User: One face of a Bacteroidota/Chlorobiota arsenate reductase (glutaredoxin) mixes acidic, basic and greasy side chains along loops and a strand. How can an antibody Fv satisfy all three kinds at once?

Target: MLKIYHNPRCAKSRAGLKYLQDKGLEPEIRLYLKEEFTESELADVLMRMNKAPQEIIRTQEKIYKTNFKGKNFNRDEWIKILIEYPKLIQRPIVVSKHKAIFADPAENMEEIF

Starting Fv: VH: QVQLQQSGPGLVKPSGTLSLTCAVSGASITSSYTYSWVRQSPGRGLEWIGGIKDARNIYYSPSLKSRVTMSVDQPKNQFSLHLTSVTAADTAVYYCARGRSVNVYWGQGTLVTVSS VL: DIQLTQSPSSLSVSVGDRVTITCRASQAIDIYLAWYQQKPGKAPKLLLYAASSLKSGVPSRFSGSGSGTDFTLTISSLQPEDFATYYCQHEDKRWFFGGGTKVEIK

Here is the predicted structure of the unmutated complex.
């Protein structure tokens, strides 16, 4: 099963989806800003990416700079923060059976094929 | 490919119970997805009945809440609709559906007629 | 509770016509409006999601716009296979449908 964590307002996310569609693939489209992550779901994505939660934060966001920058949180605490503030999550993320990657630039998806 | 196959009687007597089942193939039923029922009658269009993720996460249309029950039979990979105390107003084509938002798979539809 | 009001309820049109259907939400729903096409005897088929995003395989003559409360579906040049009923839809744990717009041959 191929899945893309997609933000339709985001050009990078649209480019990632287009890349998959141009290859004739039909990913499950997860509109993560509307359809909340569960804790186990986000933990699984991070595990498949082999990344800490901090590595997938959009640090340019105002809410990050004002509320979270420079603060120490453990892995579980960061996961809960990202679920509550999903705009902080870098996108798009593409998940295959065994791996997950940032699909920006979209060519990064060659790593999961 | 995920496919939904509906079954159940097409004729129900007034005051009886409408019962429909939707069998899922190509994927297992999990609480990661929502399993929904929608009906459609002439002149009223599409009407959402409810959705179930699991026994603790069930959502019913407020107008039907007192008469509707939905359930999942995970061993059989099926989910079901029960609507009690039916009248002619419940005559409709009933659809099952799996998923949310962009990723919704639909059953073929079942016409259920409520008539003496 | 969200109400979706579609207009018009029906259209009588010819092949090649530009078709415009509107959907108004009773409260702001950001961009989270979908458009479905339904032909007699068939389940609804998703055309657009998130107001303007085309579902894979849907012809480019279909387009959508809007945010907040006012949304539009446009078919730029109607084809014979486009005679159908169109529904707008919003989902937030519950599903909300517009009343439908029947597009039929003149």
């Amino acid at each position: 099963m191929l899945k893309i964590y997609h933000n339709p307002r985001c050009a990078k996310s649209r480019a990632g989806l287009k890349y998959l569609q141009d290859k004739g693939l039909e990913p499950e489209i997860r509109l993560y800003l509307k359809e909340e992550f569960t804790e186990s779901e986000l933990a699984d994505v991070l595990m498949r990416m082999n990344k800490a939660p901090q590595e997938i934060i959009r640090t340019q966001e105002k809410i990050y700079k004002t509320n979270f920058k420079g603060k120490n949180f453990n892995r579980d605490e960061w996961i809960k923060i990202l679920i509550e503030y999903p705009k902080l999550i870098q996108r798009p993320i593409v998940v295959s059976k065994h791996k997950a990657i940032f699909a920006d630039p979209a060519e990064n998806m060659e790593e999961i094929f | 490919q995920v496919q939904l196959q509906q079954s159940g009687p097409g004729l129900v007597k007034p005051s009886g119970t409408l019962s429909l089942t939707c069998a899922v193939s190509g994927a297992s039923i999990t609480s990661s997805y929502t399993y929904s029922w929608v009906r459609q009658s002439p002149g009223r269009g599409l009407e959402w009945i409810g959705g179930i993720k699991d026994a603790r996460n069930i959502y019913y249309s407020p107008s039907l809440k007192s008469r509707v029950t939905m359930s999942v039979d995970q061993p059989k990979n099926q989910f079901s609709l029960h609507l009690t105390s039916v009248t002619a107003a419940d005559t409709a084509v009933y659809y099952c559906a799996r998923g949310r938002s962009v990723n919704v798979y639909w059953g073929q539809g079942t016409l259920v007629t409520v008539s003496s | 509770d969200i109400q979706l009001t579609q207009s018009p309820s029906s259209l009588s049109v010819s092949v090649g016509d530009r078709v415009t259907i509107t959907c108004r939400a009773s409260q702001a729903i950001d961009i989270y409006l979908a458009w479905y096409q339904q032909k007699p005897g068939k389940a609804p088929k998703l055309l657009l999601y998130a107001a303007s995003s085309l579902k894979s395989g849907v012809p480019s003559r279909f387009s959508g716009s809007g945010s907040g409360t006012d949304f539009t579906l446009t078919i730029s040049s109607l084809q014979p296979e486009d005679f159908a009923t169109y529904y707008c839809q919003h989902e937030d744990k519950r599903w909300f449908f517009g009343g439908g717009t029947k597009v039929e041959i003149k």

Advisor: It needs complementary charges and close hydrophobic fit, with polar groups kept paired. Every structure and binding effect here is computed, not measured. Numbering runs sequentially along each chain, and residues without a VH or VL label are the target's.

User: Round one tries VL S56N with VL E91D. What happens?

Advisor: Computed binding holds about level, so the starting Fv remains the baseline. In CDR-L2, VL N56 trades serine's hydrogen bond to E26 for packing against Q21. In CDR-L3, VL D91 only grazes K34, as the glutamate does.

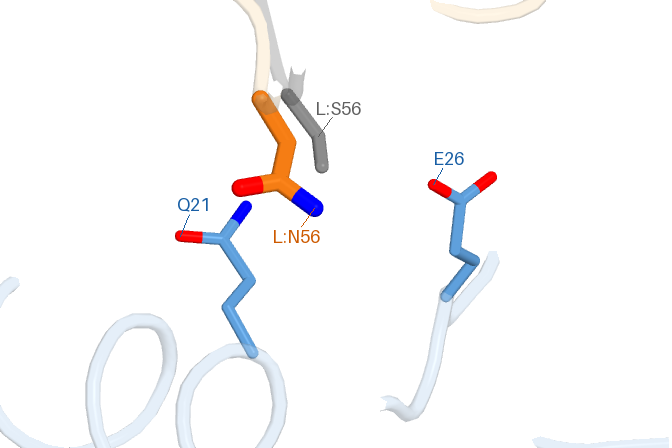
VL S56N near target Q21 and E26, with the old side chain gray, the new one orange and target residues blue. In every panel, a dashed line is a polar contact in that particular model; the description keeps to bonds found in a majority of the models.

User: What about VL Y32E with VL S53R?

Advisor: Computed binding goes down sharply. In the baseline, VL Y32 of CDR-L1 rests against K34, and VL S53 brushes P8. Glutamate might seem a natural partner for lysine, but it sacrifices the ring. The variant has no reliable pose, so explanations remain guesses.

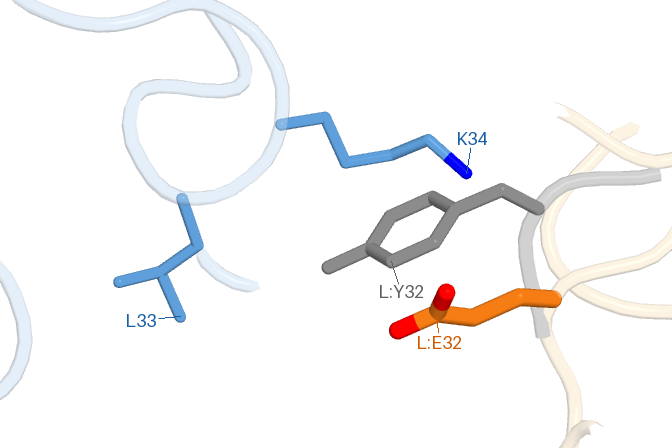
VL Y32E with target L33 and K34.

User: And VH N103D with VL S56I?

Advisor: They are predicted to diminish binding. VH N103, in CDR-H3, lies against E28 and I29 and hydrogen-bonds to the I29 backbone. Aspartate keeps that bond but puts negative charge beside E28, a likely cost. VL I56 also exchanges the E26 hydrogen bond for packing on Q21 and E26.

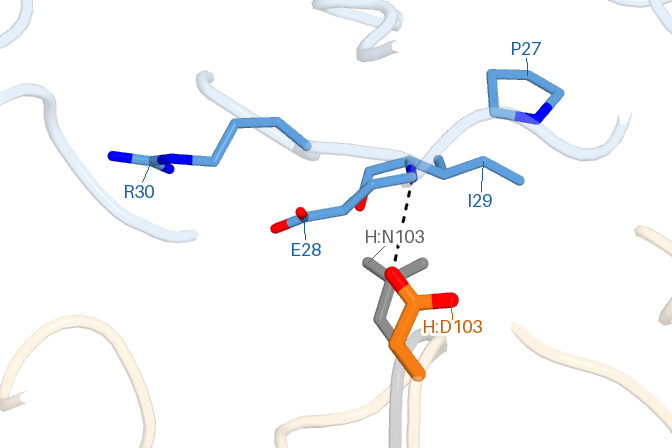
VH N103D beside target P27, E28, I29 and R30.

User: How do VL Y32F and VL S56G fare?

Advisor: Computed binding goes down steeply. Phenylalanine still leans on K34, but glycine loses the E26 hydrogen bond, and VH packing along E28 and I29 thins. Either the missing tyrosine hydroxyl or a more flexible CDR-L2 could contribute.

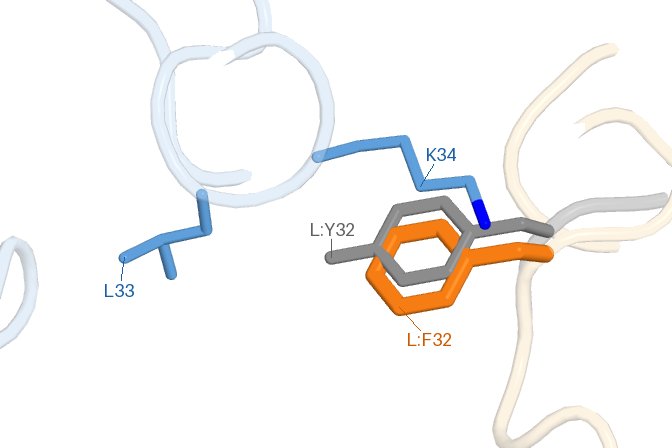
VL Y32F with target L33 and K34.

User: What does VL Y32W do alone?

Advisor: It leaves predicted binding essentially unchanged. The larger ring reaches P8 and L33 as well as K34. Meanwhile, K34 gains a hydrogen bond from VH S101 and switches its salt bridge from VL D92 to VL E91. The baseline stays.

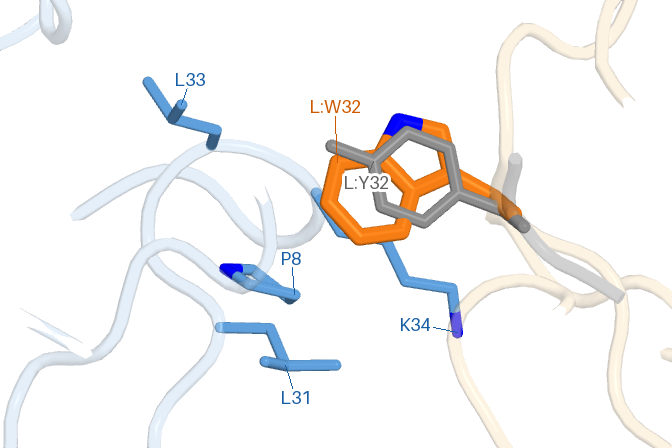
VL Y32W among target P8, L31, L33 and K34.

User: And VH N103W?

Advisor: This is predicted to diminish binding greatly, and no dependable pose emerges. A bulky indole probably cannot fit where the small amide reaches the I29 backbone.

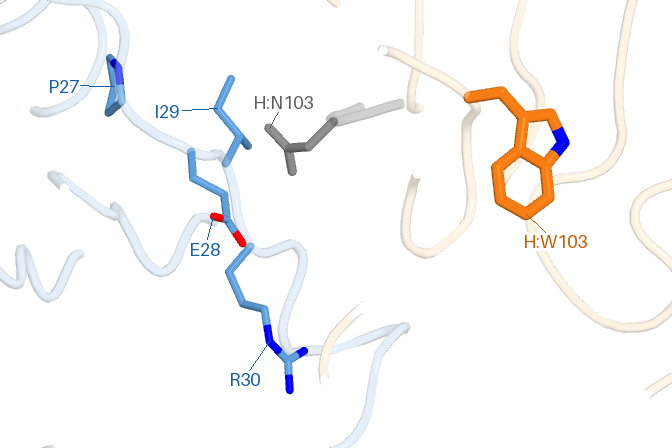
VH N103W laid onto the baseline pose, beside target P27, E28, I29 and R30.

User: What follows from VH T30D?

Advisor: Computed binding barely moves, and the mutation is not kept. Neither side chain at this CDR-H1 position steadily touches the target, though VH R100 now approaches the similarly charged K3 and R30.

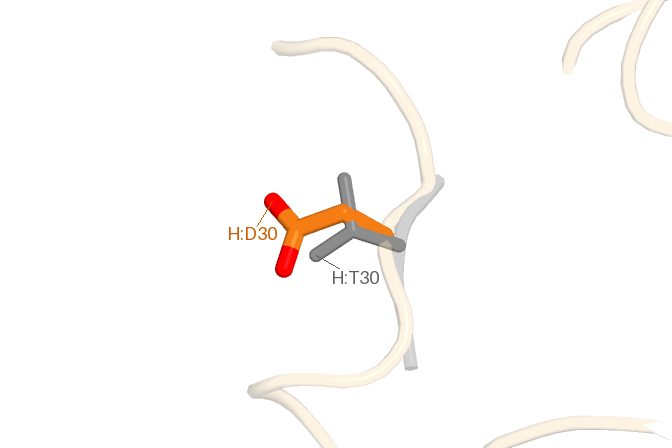
VH T30D, with no target residue close enough to draw.

User: How about VL D30N with VL E91D?

Advisor: Computed binding goes down. The CDR-L1 salt bridge from VL D30 to R9 becomes a neutral hydrogen bond, plausibly a poorer match for arginine. VL D91 gains a backbone hydrogen bond with K34, while VH S101 loses its bond to E35.

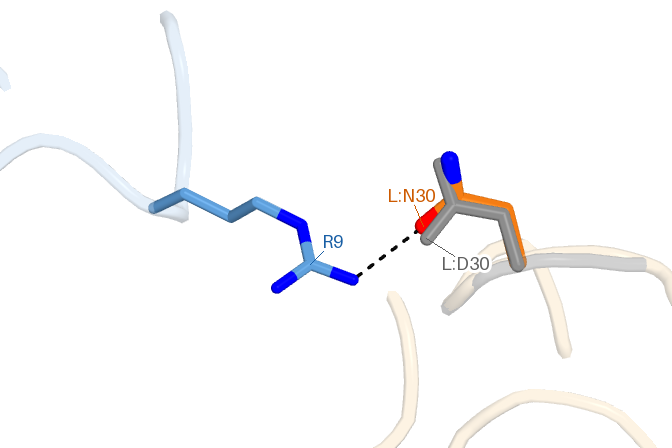
VL D30N facing target R9.

User: And VL Y32H with VL Y49M?

Advisor: The pair is predicted to diminish binding severely. It replaces the tyrosine against K34 and the framework tyrosine against L31. Losing both broad rings may undermine the fit, but the new pose is too uncertain to tell.

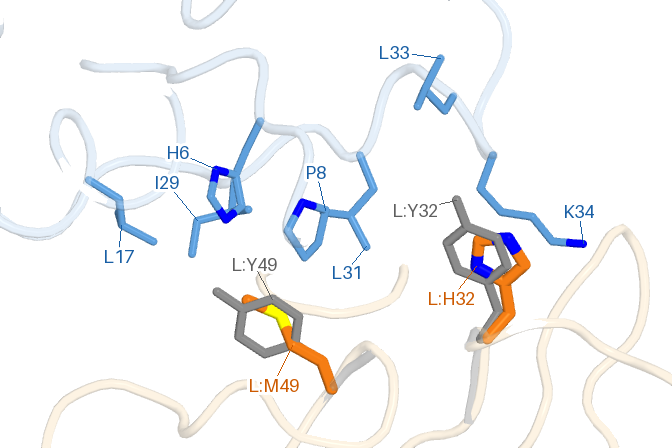
VL Y49M and VL Y32H laid onto the baseline pose, near target H6, P8, L17, I29, L31, L33 and K34.

User: What if VL Y32W accompanies VL E91D?

Advisor: Computed binding goes up, making this the baseline. Tryptophan covers L33 and K34, while the shorter acid forms a salt bridge and a backbone hydrogen bond with K34, although VH contacts with E35 are lost. Since tryptophan alone is neutral, the two may cooperate, the ring cradling the lysine's carbon chain and the acid meeting its charge.

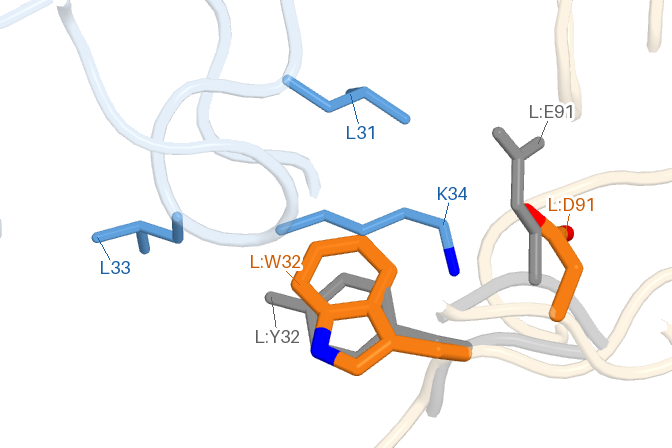
VL Y32W and VL E91D around target L31, L33 and K34.

User: From there, what about VL I31S with VL S56T?

Advisor: Computed binding goes down a long way. VL I31 packs against P8 and R9, whereas serine offers only a hydrogen bond to R9. Threonine touches E26 without hydrogen bonding, and the VL D91 salt bridge disappears. Any of these losses could matter.

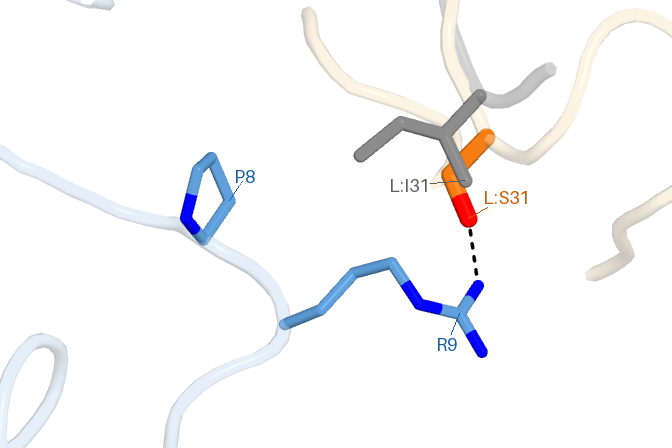
VL I31S beside target P8 and R9.

User: And VH Y33W with VL I31V?

Advisor: These are predicted to diminish binding. In CDR-H1, tryptophan touches E28 but lacks tyrosine's hydrogen bond to it. Valine, one carbon shorter than isoleucine, keeps R9 but loses P8. Both are plausible costs.

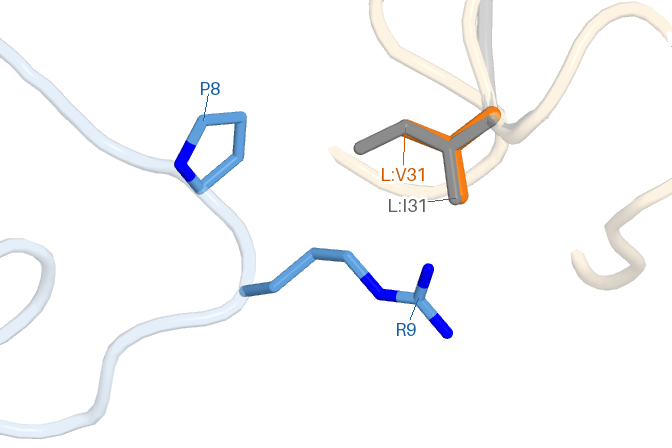
VL I31V beside target P8 and R9.

User: What about VL D30G with VL I31V?

Advisor: Computed binding goes down drastically. Valine again misses P8, and glycine abandons the R9 salt bridge. Together with the asparagine round, this suggests that R9 favors an acidic partner, though neither round isolates that change.

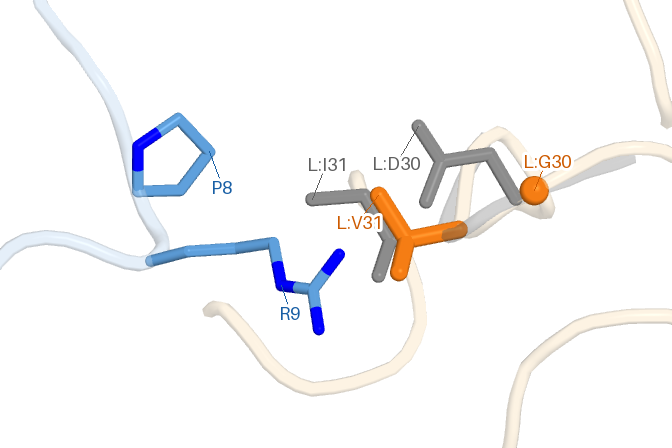
VL I31V and VL D30G near target P8 and R9.

User: How do VH S32Y and VL S56N turn out?

Advisor: They are predicted to boost binding and join the baseline. VH S32 has no steady contact, whereas tyrosine skims K3, E28, R30 and E41. VL N56 now keeps the E26 hydrogen bond while reaching Q21, and VH N103 regains packing on E28. Neither mutation can claim the gain alone.

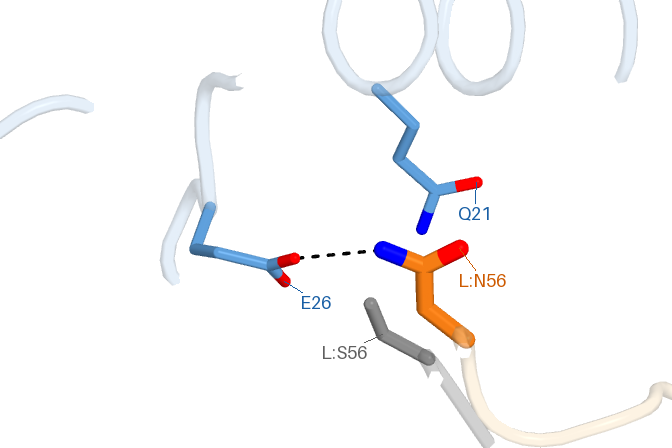
VL S56N with target Q21 and E26.

User: And VH G99N?

Advisor: Computed binding goes up, so it is carried forward. Neither residue steadily touches the target, so contacts do not explain the gain. Replacing glycine might stiffen CDR-H3 in a useful shape.

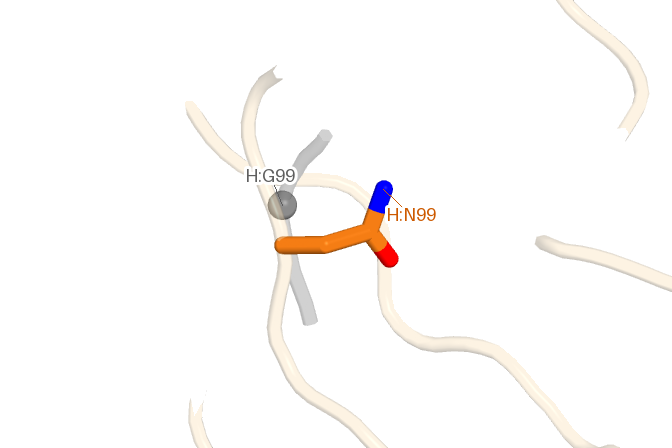
VH G99N, with no target residue within drawing range.

User: What does VH R100Y do?

Advisor: It is predicted to diminish binding. In this baseline, the arginine sits near the positive R30 but forms a salt bridge with E35. Tyrosine hydrogen-bonds to K3 and R30 and packs against them and E28. Losing the bridge, along with the VH Y32 and VH N103 interactions with E28, apparently outweighs those gains.

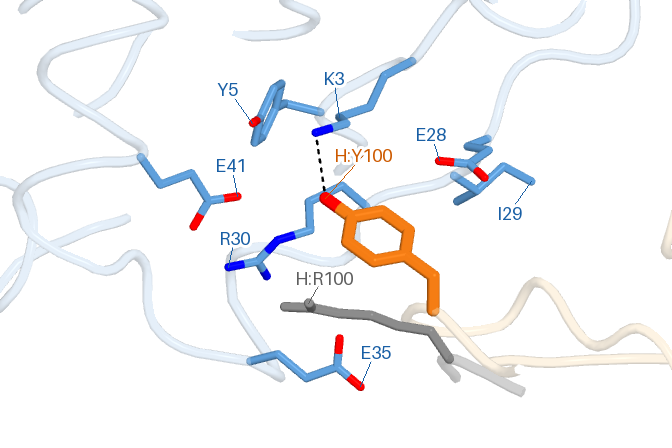
VH R100Y amid target K3, Y5, E28, I29, R30, E35 and E41.

User: Could VH N103K pair with E28?

Advisor: Computed binding goes down, and lysine finds no steady partner. Asparagine's hydrogen bonds to E28 and the I29 backbone vanish, and VH Y33 lets go of E28. VH Y32 and VH S101 pick up substitute bonds, seemingly without compensating.

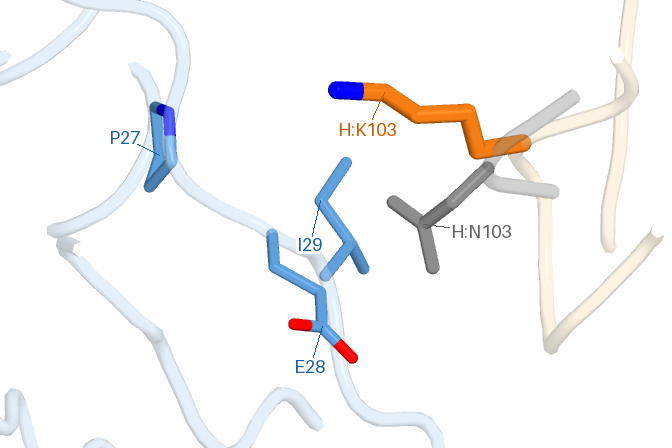
VH N103K near target P27, E28 and I29.

User: And VH Y32M with VH N103V?

Advisor: This combination is predicted to diminish binding. Methionine gives up the ring's packing on E28 and only brushes K3 and E35. Valine has no side-chain hydrogen-bonding group and makes no lasting contact. A new salt bridge from VH K53 to E35 appears insufficient to offset this.

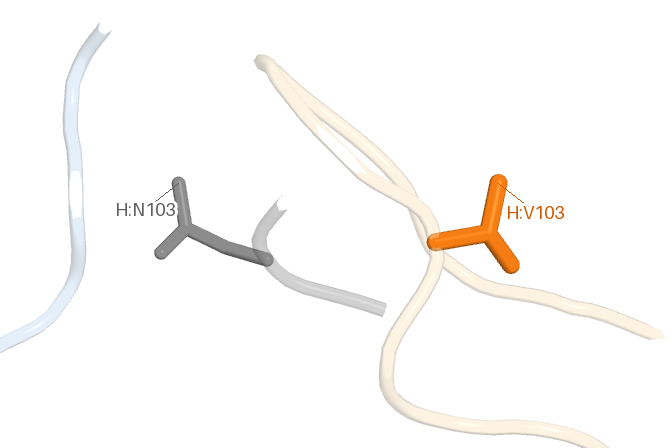
VH N103V with the baseline laid onto the new pose, and no target residue close enough to draw.

User: Which design comes out best overall?

Advisor: It carries VH S32Y and G99N with VL Y32W, S56N and E91D. Its computed binding is far above the start's, and its modelled interface is confident.

Final Fv: VH: QVQLQQSGPGLVKPSGTLSLTCAVSGASITSYYTYSWVRQSPGRGLEWIGGIKDARNIYYSPSLKSRVTMSVDQPKNQFSLHLTSVTAADTAVYYCARNRSVNVYWGQGTLVTVSS VL: DIQLTQSPSSLSVSVGDRVTITCRASQAIDIWLAWYQQKPGKAPKLLLYAASSLKNGVPSRFSGSGSGTDFTLTISSLQPEDFATYYCQHDDKRWFFGGGTKVEIK

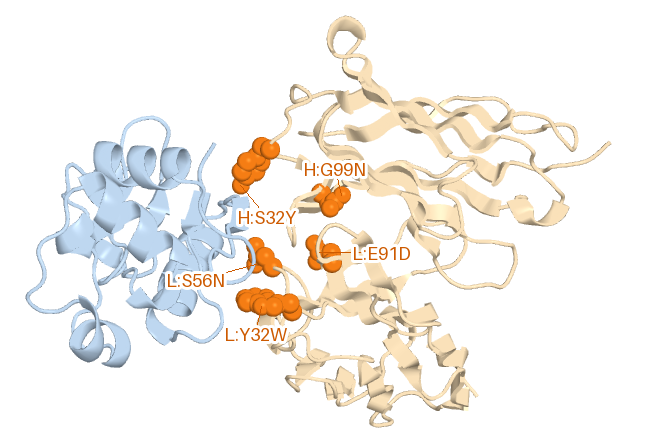
The final complex, with the target pale blue, the binder pale orange and mutated side chains as orange spheres.

User: So what does this target want?

Advisor: The predictions favor tryptophan at VL 32 over P8, L31, L33 and K34, paired with aspartate at VL 91 for the lysine's charge. R9 suits an acid at VL 30 beside isoleucine at VL 31, and VL Y49 covers L31. Along the strand, they favor tyrosines at VH 32 and 33 against E28, VH V102 against I29, and a small neutral amide at VH 103 bonding to both. VH R100 pairs with E35, VL N56 bonds to E26, and asparagine is preferred to glycine at VH 99.

They disfavor bulk or charge at VH 103, trimming VL 30 or 31, and trading salt bridges for neutral contacts, though several of these lessons rest on paired mutations.